Antibody substitutions against a putative quinol monooxygenase

The target was a putative quinol monooxygenase from Cyanophyceae.

Target sequence (residues named without a prefix): MSQQSLFVFACITPKSEHFEDALSAVESIIERTRAEAGCQNFSLYQALDRSCFYLFEEWITQEALNTHYEKPYTKAIFEKYKTWLACPPEIRKMNAVKG

Starting antibody Fv (heavy chain H: and light chain L:, each numbered sequentially): VH: QVQLPESGPRLVKPSETLSLTCSVSGESITRGLYIWTWIRQHPGKGLEWIGNIYYEGDAKYSPSLKTRLTISIDTSKNQFYLRLNSATAADTAVYYCARLIDAFMIIFFDEFEEDVWGQGTTVTVSS VL: DIVMTQSPLSLPVTPGEPASISCRSSQSLLLWNEYNFLDWYLQKPGQSPQLLIYLASKRASGVPDRFSGSGSGTYFTLKISRVEAEDVGVYYCMQNLETPYTFGQGTKVEIK

Folding the sequences together gives this model.
Amino acid sequence: MSQQSLFVFACITPKSEHFEDALSAVESIIERTRAEAGCQNFSLYQALDRSCFYLFEEWITQEALNTHYEKPYTKAIFEKYKTWLACPPEIRKMNAVKG
Amino acid sequence: QVQLPESGPRLVKPSETLSLTCSVSGESITRGLYIWTWIRQHPGKGLEWIGNIYYEGDAKYSPSLKTRLTISIDTSKNQFYLRLNSATAADTAVYYCARLIDAFMIIFFDEFEEDVWGQGTTVTVSS
Amino acid sequence: DIVMTQSPLSLPVTPGEPASISCRSSQSLLLWNEYNFLDWYLQKPGQSPQLLIYLASKRASGVPDRFSGSGSGTYFTLKISRVEAEDVGVYYCMQNLETPYTFGQGTKVEIK
């Protein structure tokens, strides 16, 4: 049916004392993540007021995204996020709207 | 269908090693979502988590058994294993292998297959 | 280690009536003020355990809606709105916030 990419927007809200730790952890996996089969985009942004940071991602399939979540380096970040985050990560899955 | 049959000797002599194999069929064991788990149940008692392993080889053990316990995995055979050294009568139990979901991974997955348990195998430690 | 304490340990029931089982943890199971890492299992006679409820309140696939879980922090409840004969067995709560994962002692539910 669809050959459309899966897009993901994530908003990560660390505790204020852990913002740099949480941001740096994701930054450290950017190149490895971009090298994963099925990763089309993995881009990291921070809010101008540094209240949170964002990921914009593109994956060829849901299975590719699931594989990413299961990578040891991703799981290591999830483990640290138990302590570092103020609230659950907000993750929104999207498809492109174009003609 | 995913199935997790347990196998190994049902009678073990005291001081010997209790060894069990869990064979995973119907899916690859190489999934980071899952923790490959051993749980036992002594006669007439409740459930006791023994330990688990991720397919990459990272294992966690019950502190009460840690000095005698090894859990290992062979992804090429799609199997994981329990070794409990220096068995005593107190190790007599039904042993289950199970595919459990890493609790934190549930938060990130919209859909997942839930846990799968083996049928259990009774191991008796006696002379 | 997080200690899990169930009450009651034995629960005779009459079919058609409600039943309730409580579970208390020695430490909070709540993460990020939202997720409680508490599962409920049923072990029917002669069978392997089966998951009923995960994350304190979510029903596993195929579990009838007469089963519900509630609670937060250190105190949790499993309720059966109308007990059926097939609901007999031993119910366990289990925490999976941190290793070692630990079970309650079990609650044996029997038809009286």

All structures and binding outcomes here were computed, not measured.

1. H:R31L + H:G32S + H:F109W. In CDR-H1, H:Arg31 formed a salt bridge with Glu70, and H:Gly32 made backbone hydrogen bonds to Glu70 and Lys75. In CDR-H3, H:Phe109 lay against Asn66, Tyr69 and Glu70. The modeled complex suggested looser binding. Leucine could not replace the salt bridge, serine made only packing contacts, and tryptophan reached only Asn66, so a weaker hold around Glu70 was the likely cause. Only predicted improvements were carried forward, and the starting antibody remained the working design.

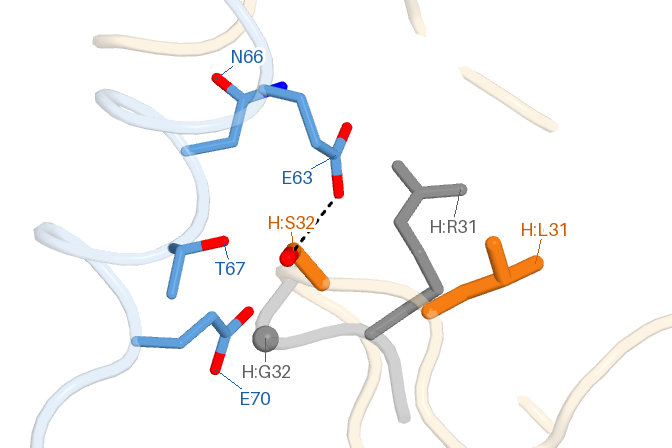
H:G32S and H:R31L near Asn66 and Glu70, with old side chains gray, new ones orange and target residues blue. These views use one predicted model apiece and draw its polar contacts as dashes; the text follows the consensus of the predictions, so the two can differ.

2. H:G32S + H:F104Y + H:F108Y + L:L31N. H:Gly32 bonded to Glu70 and Lys75, while H:Phe104 and L:Leu31 touched Lys82. H:Phe108 covered a hydrophobic patch of Tyr69, Phe78, Pro89 and Ile91. This mutant was expected to leave the complex about as strong. Both tyrosines preserved the ring contacts, serine retained hydrogen bonds this time, and asparagine bonded to the Lys82 backbone.

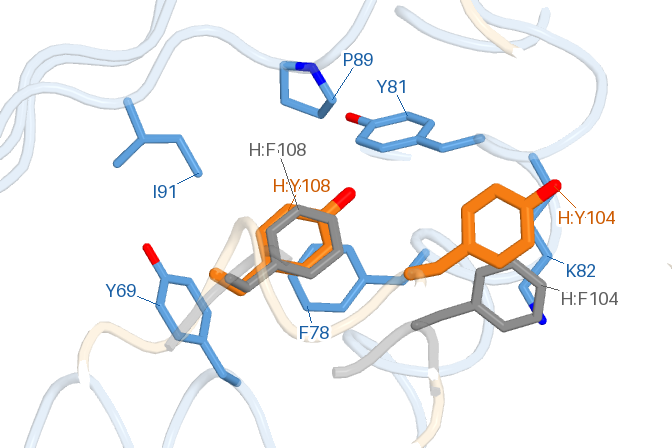
H:F108Y and H:F104Y with Tyr69, Phe78, Lys82, Pro89 and Ile91.

3. H:Y54R + H:F108Y + L:E34M. H:Tyr54 in CDR-H2 grazed Lys75, H:Phe108 covered the patch, and L:Glu34 in CDR-L1 rested on Pro88. The predicted grip was essentially no tighter or looser. Arginine brought a like charge near Lys75 without evident net cost. Methionine kept the Pro88 contact, which apparently needed no charge.

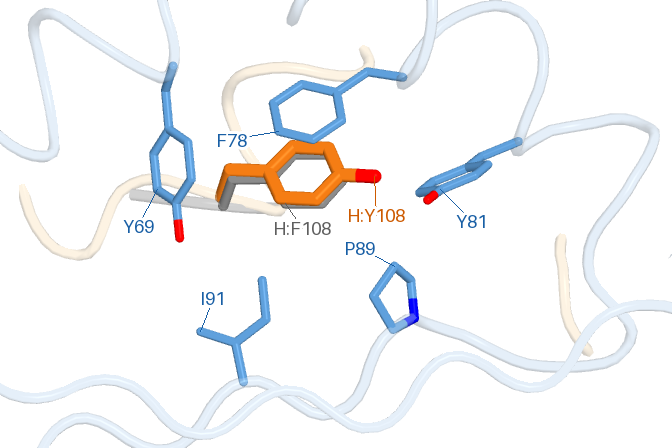
H:F108Y with Tyr69, Phe78, Pro89 and Ile91.

4. H:R31S + H:F109V + L:L31G + L:Y35V. The original residues respectively paired with Glu70, lay along the Asn66–Glu70 helix, touched Lys82 and rested on Pro88. The mutant was predicted to be a far worse binder than the working design. The antibody shifted, neither valine held a steady contact, and the H:Gly32 hydrogen bonds vanished. Shrinking several contact residues together probably removed too much support.

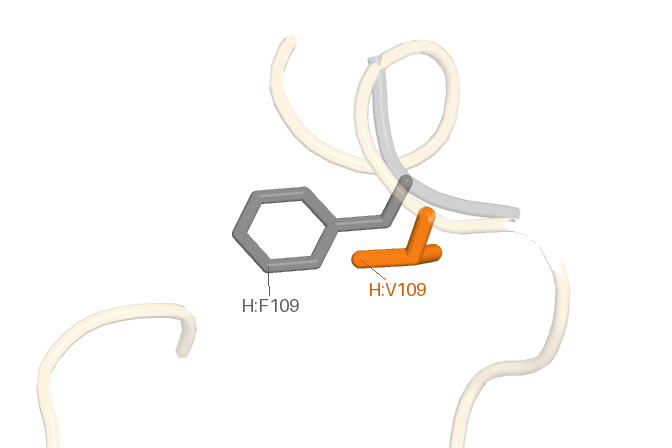
Close-up of H:F109V, with no target residue drawn.

5. H:E56L + H:F108Y + L:Y35F. H:Glu56 touched Pro72 and formed a salt bridge with Lys75; H:Phe108 covered the patch, and L:Tyr35 rested on Pro88. The model suggested little change in binding. Each replacement kept its packing, and H:Asp102 took over the pairing with Lys75, perhaps compensating for the missing glutamate.

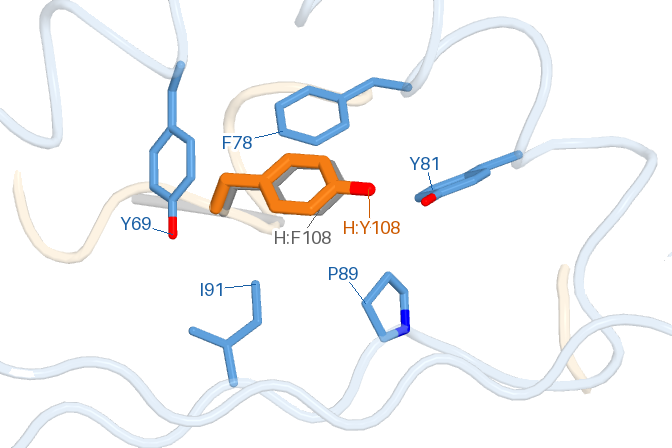
H:F108Y among Tyr69, Phe78, Tyr81, Pro89 and Ile91.

6. H:L33I + H:F109V + H:D110E. H:Leu33 met Glu70 through packing and a backbone hydrogen bond, H:Phe109 lay along the helix, and H:Asp110 paired with Lys93 on a strand. These substitutions were expected to strengthen the complex, and the mutant became the working design. Isoleucine and valine kept their predecessors' contacts, so the valine's detachment in mutant 4 seemed to depend on context. Glutamate retained the salt bridge while adding packing on Gln62 and a backbone hydrogen bond to Asn66. Its extra reach plausibly helped, although it was not tested alone.

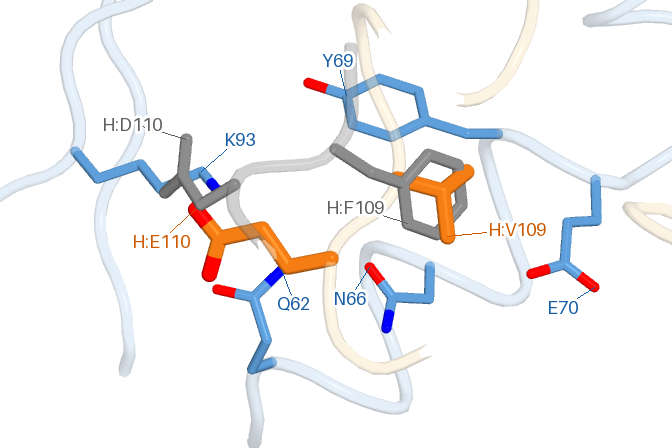
H:F109V and H:D110E with Gln62, Asn66, Tyr69, Glu70 and Lys93.

7. H:F104V + H:F108G + H:E110R. H:Phe104 now touched Phe78 and Lys82, H:Phe108 covered the patch, and H:Glu110 linked Gln62, Asn66 and Lys93. The computed grip was much looser. The antibody moved, glycine scarcely reached Pro89 and Ile91, and arginine landed near the like-charged Arg92. Uncovering the patch and reversing the charge probably both hurt.

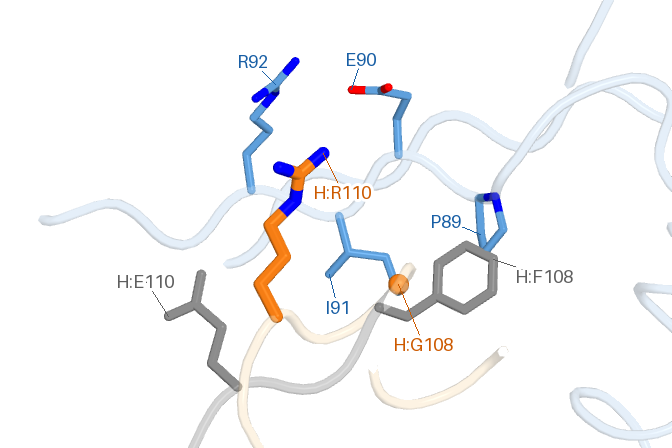
H:F108G and H:E110R near Pro89, Ile91 and Arg92.

8. H:G32E + H:F104W + H:E111Y + L:L97Q. H:Gly32 bonded to Glu70 and Lys75, and H:Phe104 touched Phe78 and Lys82. H:Glu111 brushed Gln62 and Asn66, as L:Leu97 in CDR-L3 did Lys82. Modeling made this a far worse binder. The new glutamate paired with Lys75, but H:Glu56 lost that pairing. Tyrosine gained Asn66, whereas tryptophan lost Phe78, glutamine disengaged and H:Phe108 left Tyr69. The added bulk may have disturbed the fit.

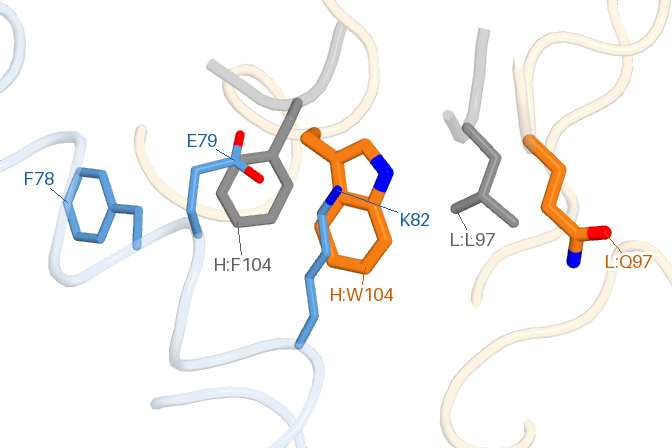
H:F104W and L:L97Q near Phe78, Glu79 and Lys82.

9. H:M105L + H:E111N + L:N96D. H:Met105 lay against Tyr69, Glu70 and Lys75; H:Glu111 was peripheral, and L:Asn96 had no stable contact. The modeled complex suggested roughly unchanged binding. Leucine traded Tyr69 for Phe78, seemingly an even exchange, and the other replacements stayed at the margins.

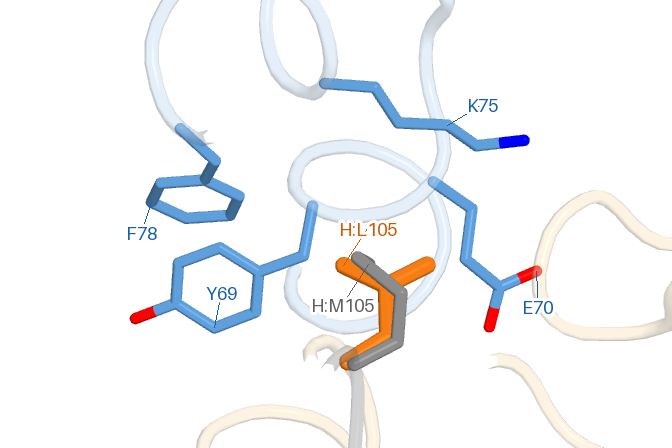
H:M105L with Tyr69, Glu70, Lys75 and Phe78.

10. H:Y54H + H:F104I + H:F108R + L:Y35L. These aromatic residues had respectively touched Lys75, Phe78 with Lys82, the hydrophobic patch, and Pro88. The mutant was expected to weaken the complex greatly. No reliable binding arrangement emerged, leaving its contacts unknown. Placing a charge on the hydrophobic patch was one plausible cause.

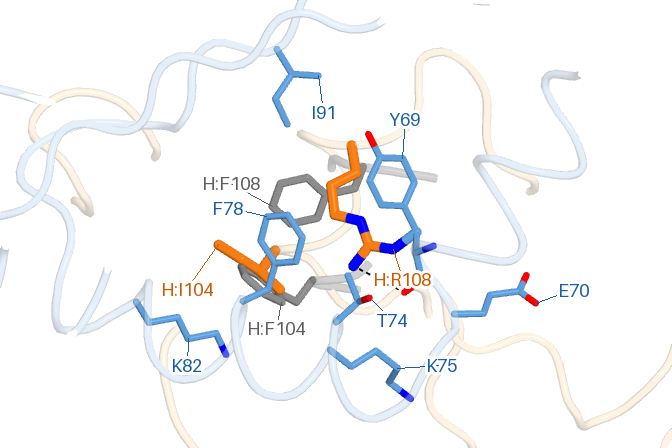
H:F108R and H:F104I with Tyr69, Phe78, Lys82 and Ile91.

11. H:D102N + H:F104L + H:E111N. H:Asp102 had no stable contact, H:Phe104 touched Phe78 and Lys82, and H:Glu111 brushed Gln62 and Asn66. The predicted grip stayed about the same. Leucine kept both partners and added Glu79, suggesting that this position needed no ring. L:Leu97 gained a backbone hydrogen bond to Lys82, while H:Ile33 lost its bond to Glu70.

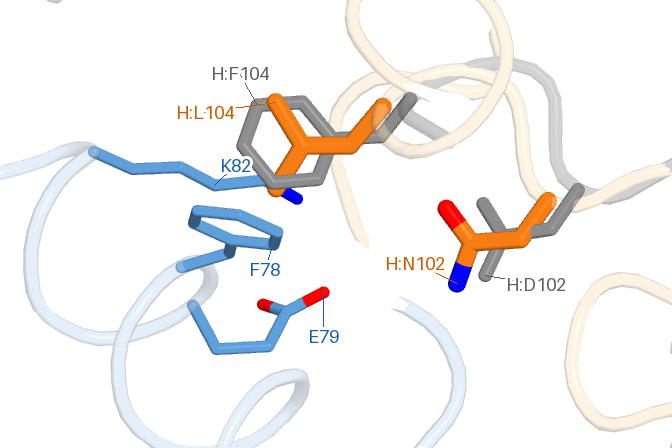
H:F104L and H:D102N with Phe78, Glu79 and Lys82.

12. H:R31K + H:I33Y + H:F104M + L:W32L. H:Arg31 and H:Ile33 held Glu70, and H:Phe104 touched Phe78 and Lys82. L:Trp32 spread over Tyr81, Lys82 and the Leu85–Pro89 loop, hydrogen-bonding to the target backbone. The mutant was computed to be a much poorer binder, and its placement was uncertain. Leucine has neither the breadth nor the hydrogen-bond donor of tryptophan's ring, which may have mattered, though the other substitutions could also have contributed.

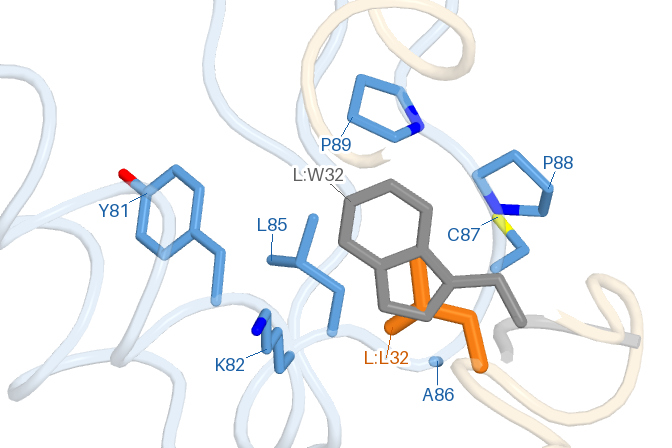
L:W32L with Tyr81, Lys82 and the Leu85–Pro89 loop.

13. H:D102N + H:F104L + H:M105L. H:Asp102 lacked a steady partner, H:Phe104 touched Phe78 and Lys82, and H:Met105 met Tyr69, Glu70 and Lys75. The model suggested tighter binding, and this became the working design. Both leucines packed against Phe78, asparagine grazed Lys75, and L:Leu97 bonded to Lys82 through the backbone. Each substitution had appeared in a neutral mutant (9 or 11), so the gain may have come from their combined fit around Phe78.

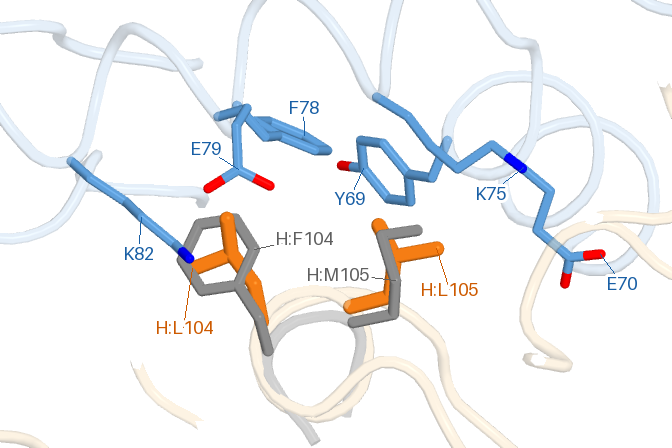
H:M105L and H:F104L with Glu70, Lys75, Phe78 and Lys82.

14. H:I33Y + H:F108M + H:V109I + H:E110R. H:Ile33 touched Glu70, H:Phe108 covered the patch, H:Val109 met Asn66 and Tyr69, and H:Glu110 paired with Lys93. The complex was expected to be far weaker. The antibody shifted, with tyrosine reaching Tyr69 and isoleucine reaching Phe78. Methionine missed Tyr69 and Ile91, and arginine found no steady partner. As in mutant 7, losing the ring and the acid together was the likely problem.

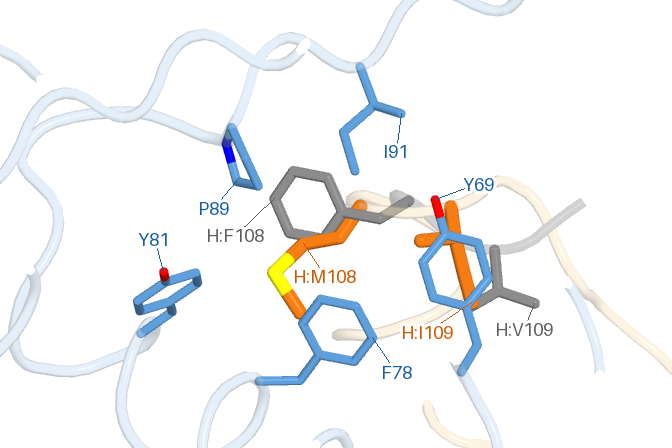
H:F108M and H:V109I with Tyr69, Phe78, Tyr81, Pro89 and Ile91.

15. H:G32I + H:Y54G + H:F108H + L:L31Y. H:Gly32 bonded to Glu70 and Lys75, H:Tyr54 touched Lys75, H:Phe108 covered the patch, and L:Leu31 touched Lys82. The predicted grip was far looser, with no dependable model of the contacts. Isoleucine may have crowded the glycine's close approach, and histidine may have been too small and polar for the patch.

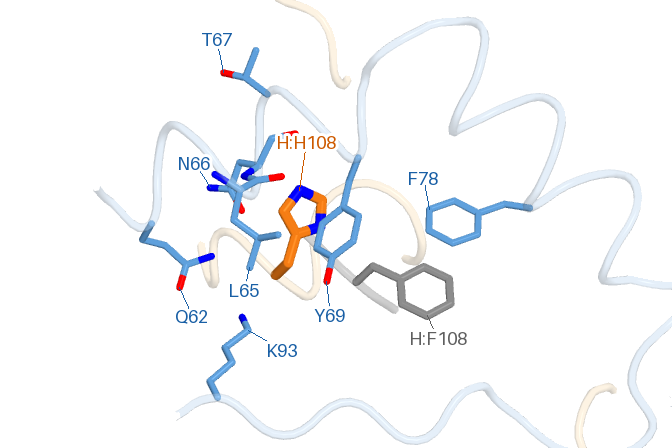
H:F108H with Asn66, Tyr69 and Phe78.

16. H:D58E + H:E111N + L:N96D. H:Asp58 and L:Asn96 made no stable contacts, while H:Glu111 sat near the like-charged Glu63. The mutant was predicted to bind about as well as the working design. Asparagine only brushed Gln62 and the other replacements stayed unengaged, so relieving that repulsion apparently brought little here.

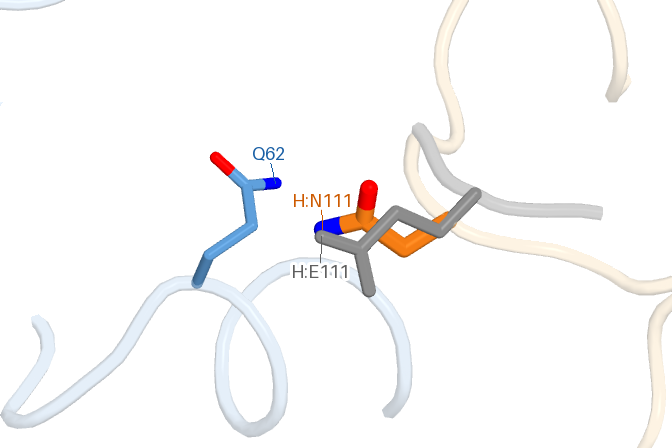
H:E111N beside Gln62.

17. H:R31A + H:E110Q + L:N33L + L:L97Q. H:Arg31 and H:Glu110 formed salt bridges with Glu70 and Lys93; L:Asn33 grazed Ala86, and L:Leu97 bonded to Lys82. Modeling suggested much looser binding and could not place the antibody reliably. Neither alanine nor glutamine can form a salt bridge, so removing both charges was a reasonable explanation.

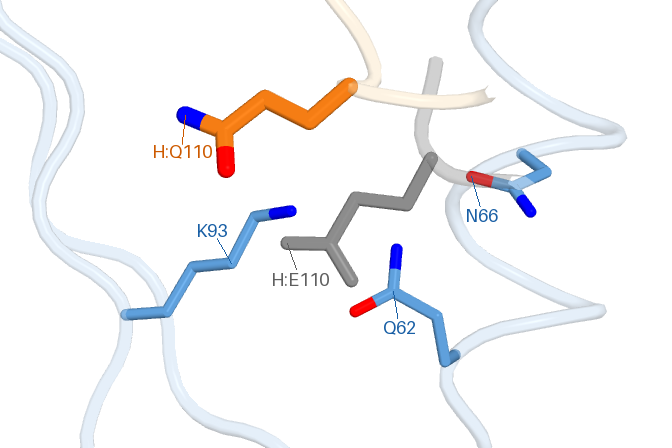
H:E110Q with Gln62, Asn66 and Lys93.

18. H:S28T + H:I107L + H:E111N + H:E114S. H:Glu111 lay near Glu63, and the other residues had no steady target contact. The mutant was expected to strengthen the complex and became the working design. Asparagine brushed Gln62, the other replacements remained unengaged, and H:Val109 regained Glu70 while L:Trp32 lost Ala86. These contacts did not explain the gain, particularly as H:E111N had appeared in neutral mutants.

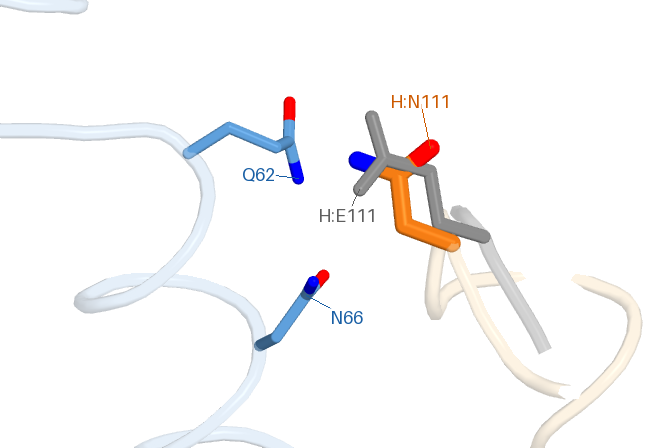
H:E111N with Gln62 and Asn66.

The best design combined mutants 6, 13 and 18. Its interface was confidently modeled, and it was predicted to bind far better than the starting antibody.

Final sequence: VH: QVQLPESGPRLVKPSETLSLTCSVSGETITRGIYIWTWIRQHPGKGLEWIGNIYYEGDAKYSPSLKTRLTISIDTSKNQFYLRLNSATAADTAVYYCARLINALLILFVENFESDVWGQGTTVTVSS VL: DIVMTQSPLSLPVTPGEPASISCRSSQSLLLWNEYNFLDWYLQKPGQSPQLLIYLASKRASGVPDRFSGSGSGTYFTLKISRVEAEDVGVYYCMQNLETPYTFGQGTKVEIK

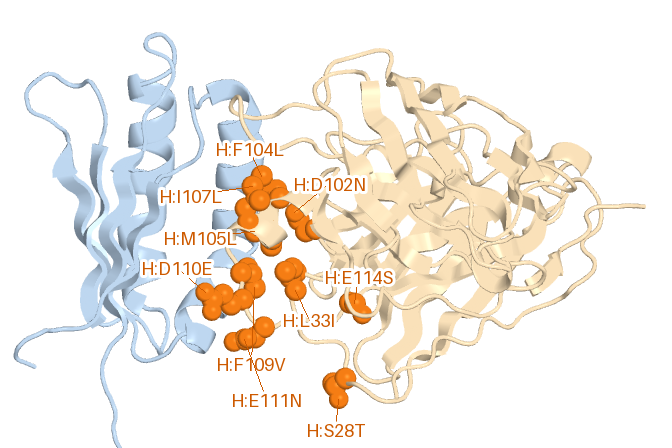
The whole final complex, with the target pale blue, the antibody pale orange and side chains differing from the start as orange spheres.

The predictions favored phenylalanine or tyrosine at H:108 over Tyr69, Phe78, Pro89 and Ile91, and tryptophan at L:32 along the Leu85–Pro89 loop. They favored complementary charges: arginine at H:31 for Glu70, glutamate at H:110 for Lys93, and an acid such as H:Glu56 near Lys75. Moderate aliphatic side chains suited the helical surface, with leucines at H:104 and H:105, valine at H:109 and isoleucine at H:33. H:32 was best kept small, while Pro88 accepted varied packing from L:34 and either tyrosine or phenylalanine at L:35.

The changes to avoid were small, charged or flexible replacements at H:108, loss of L:Trp32, bulk at H:32 or H:33, and removal or reversal of the charges at H:31 and H:110. Because substitutions always came in groups, each preference remained an inference from computed complexes.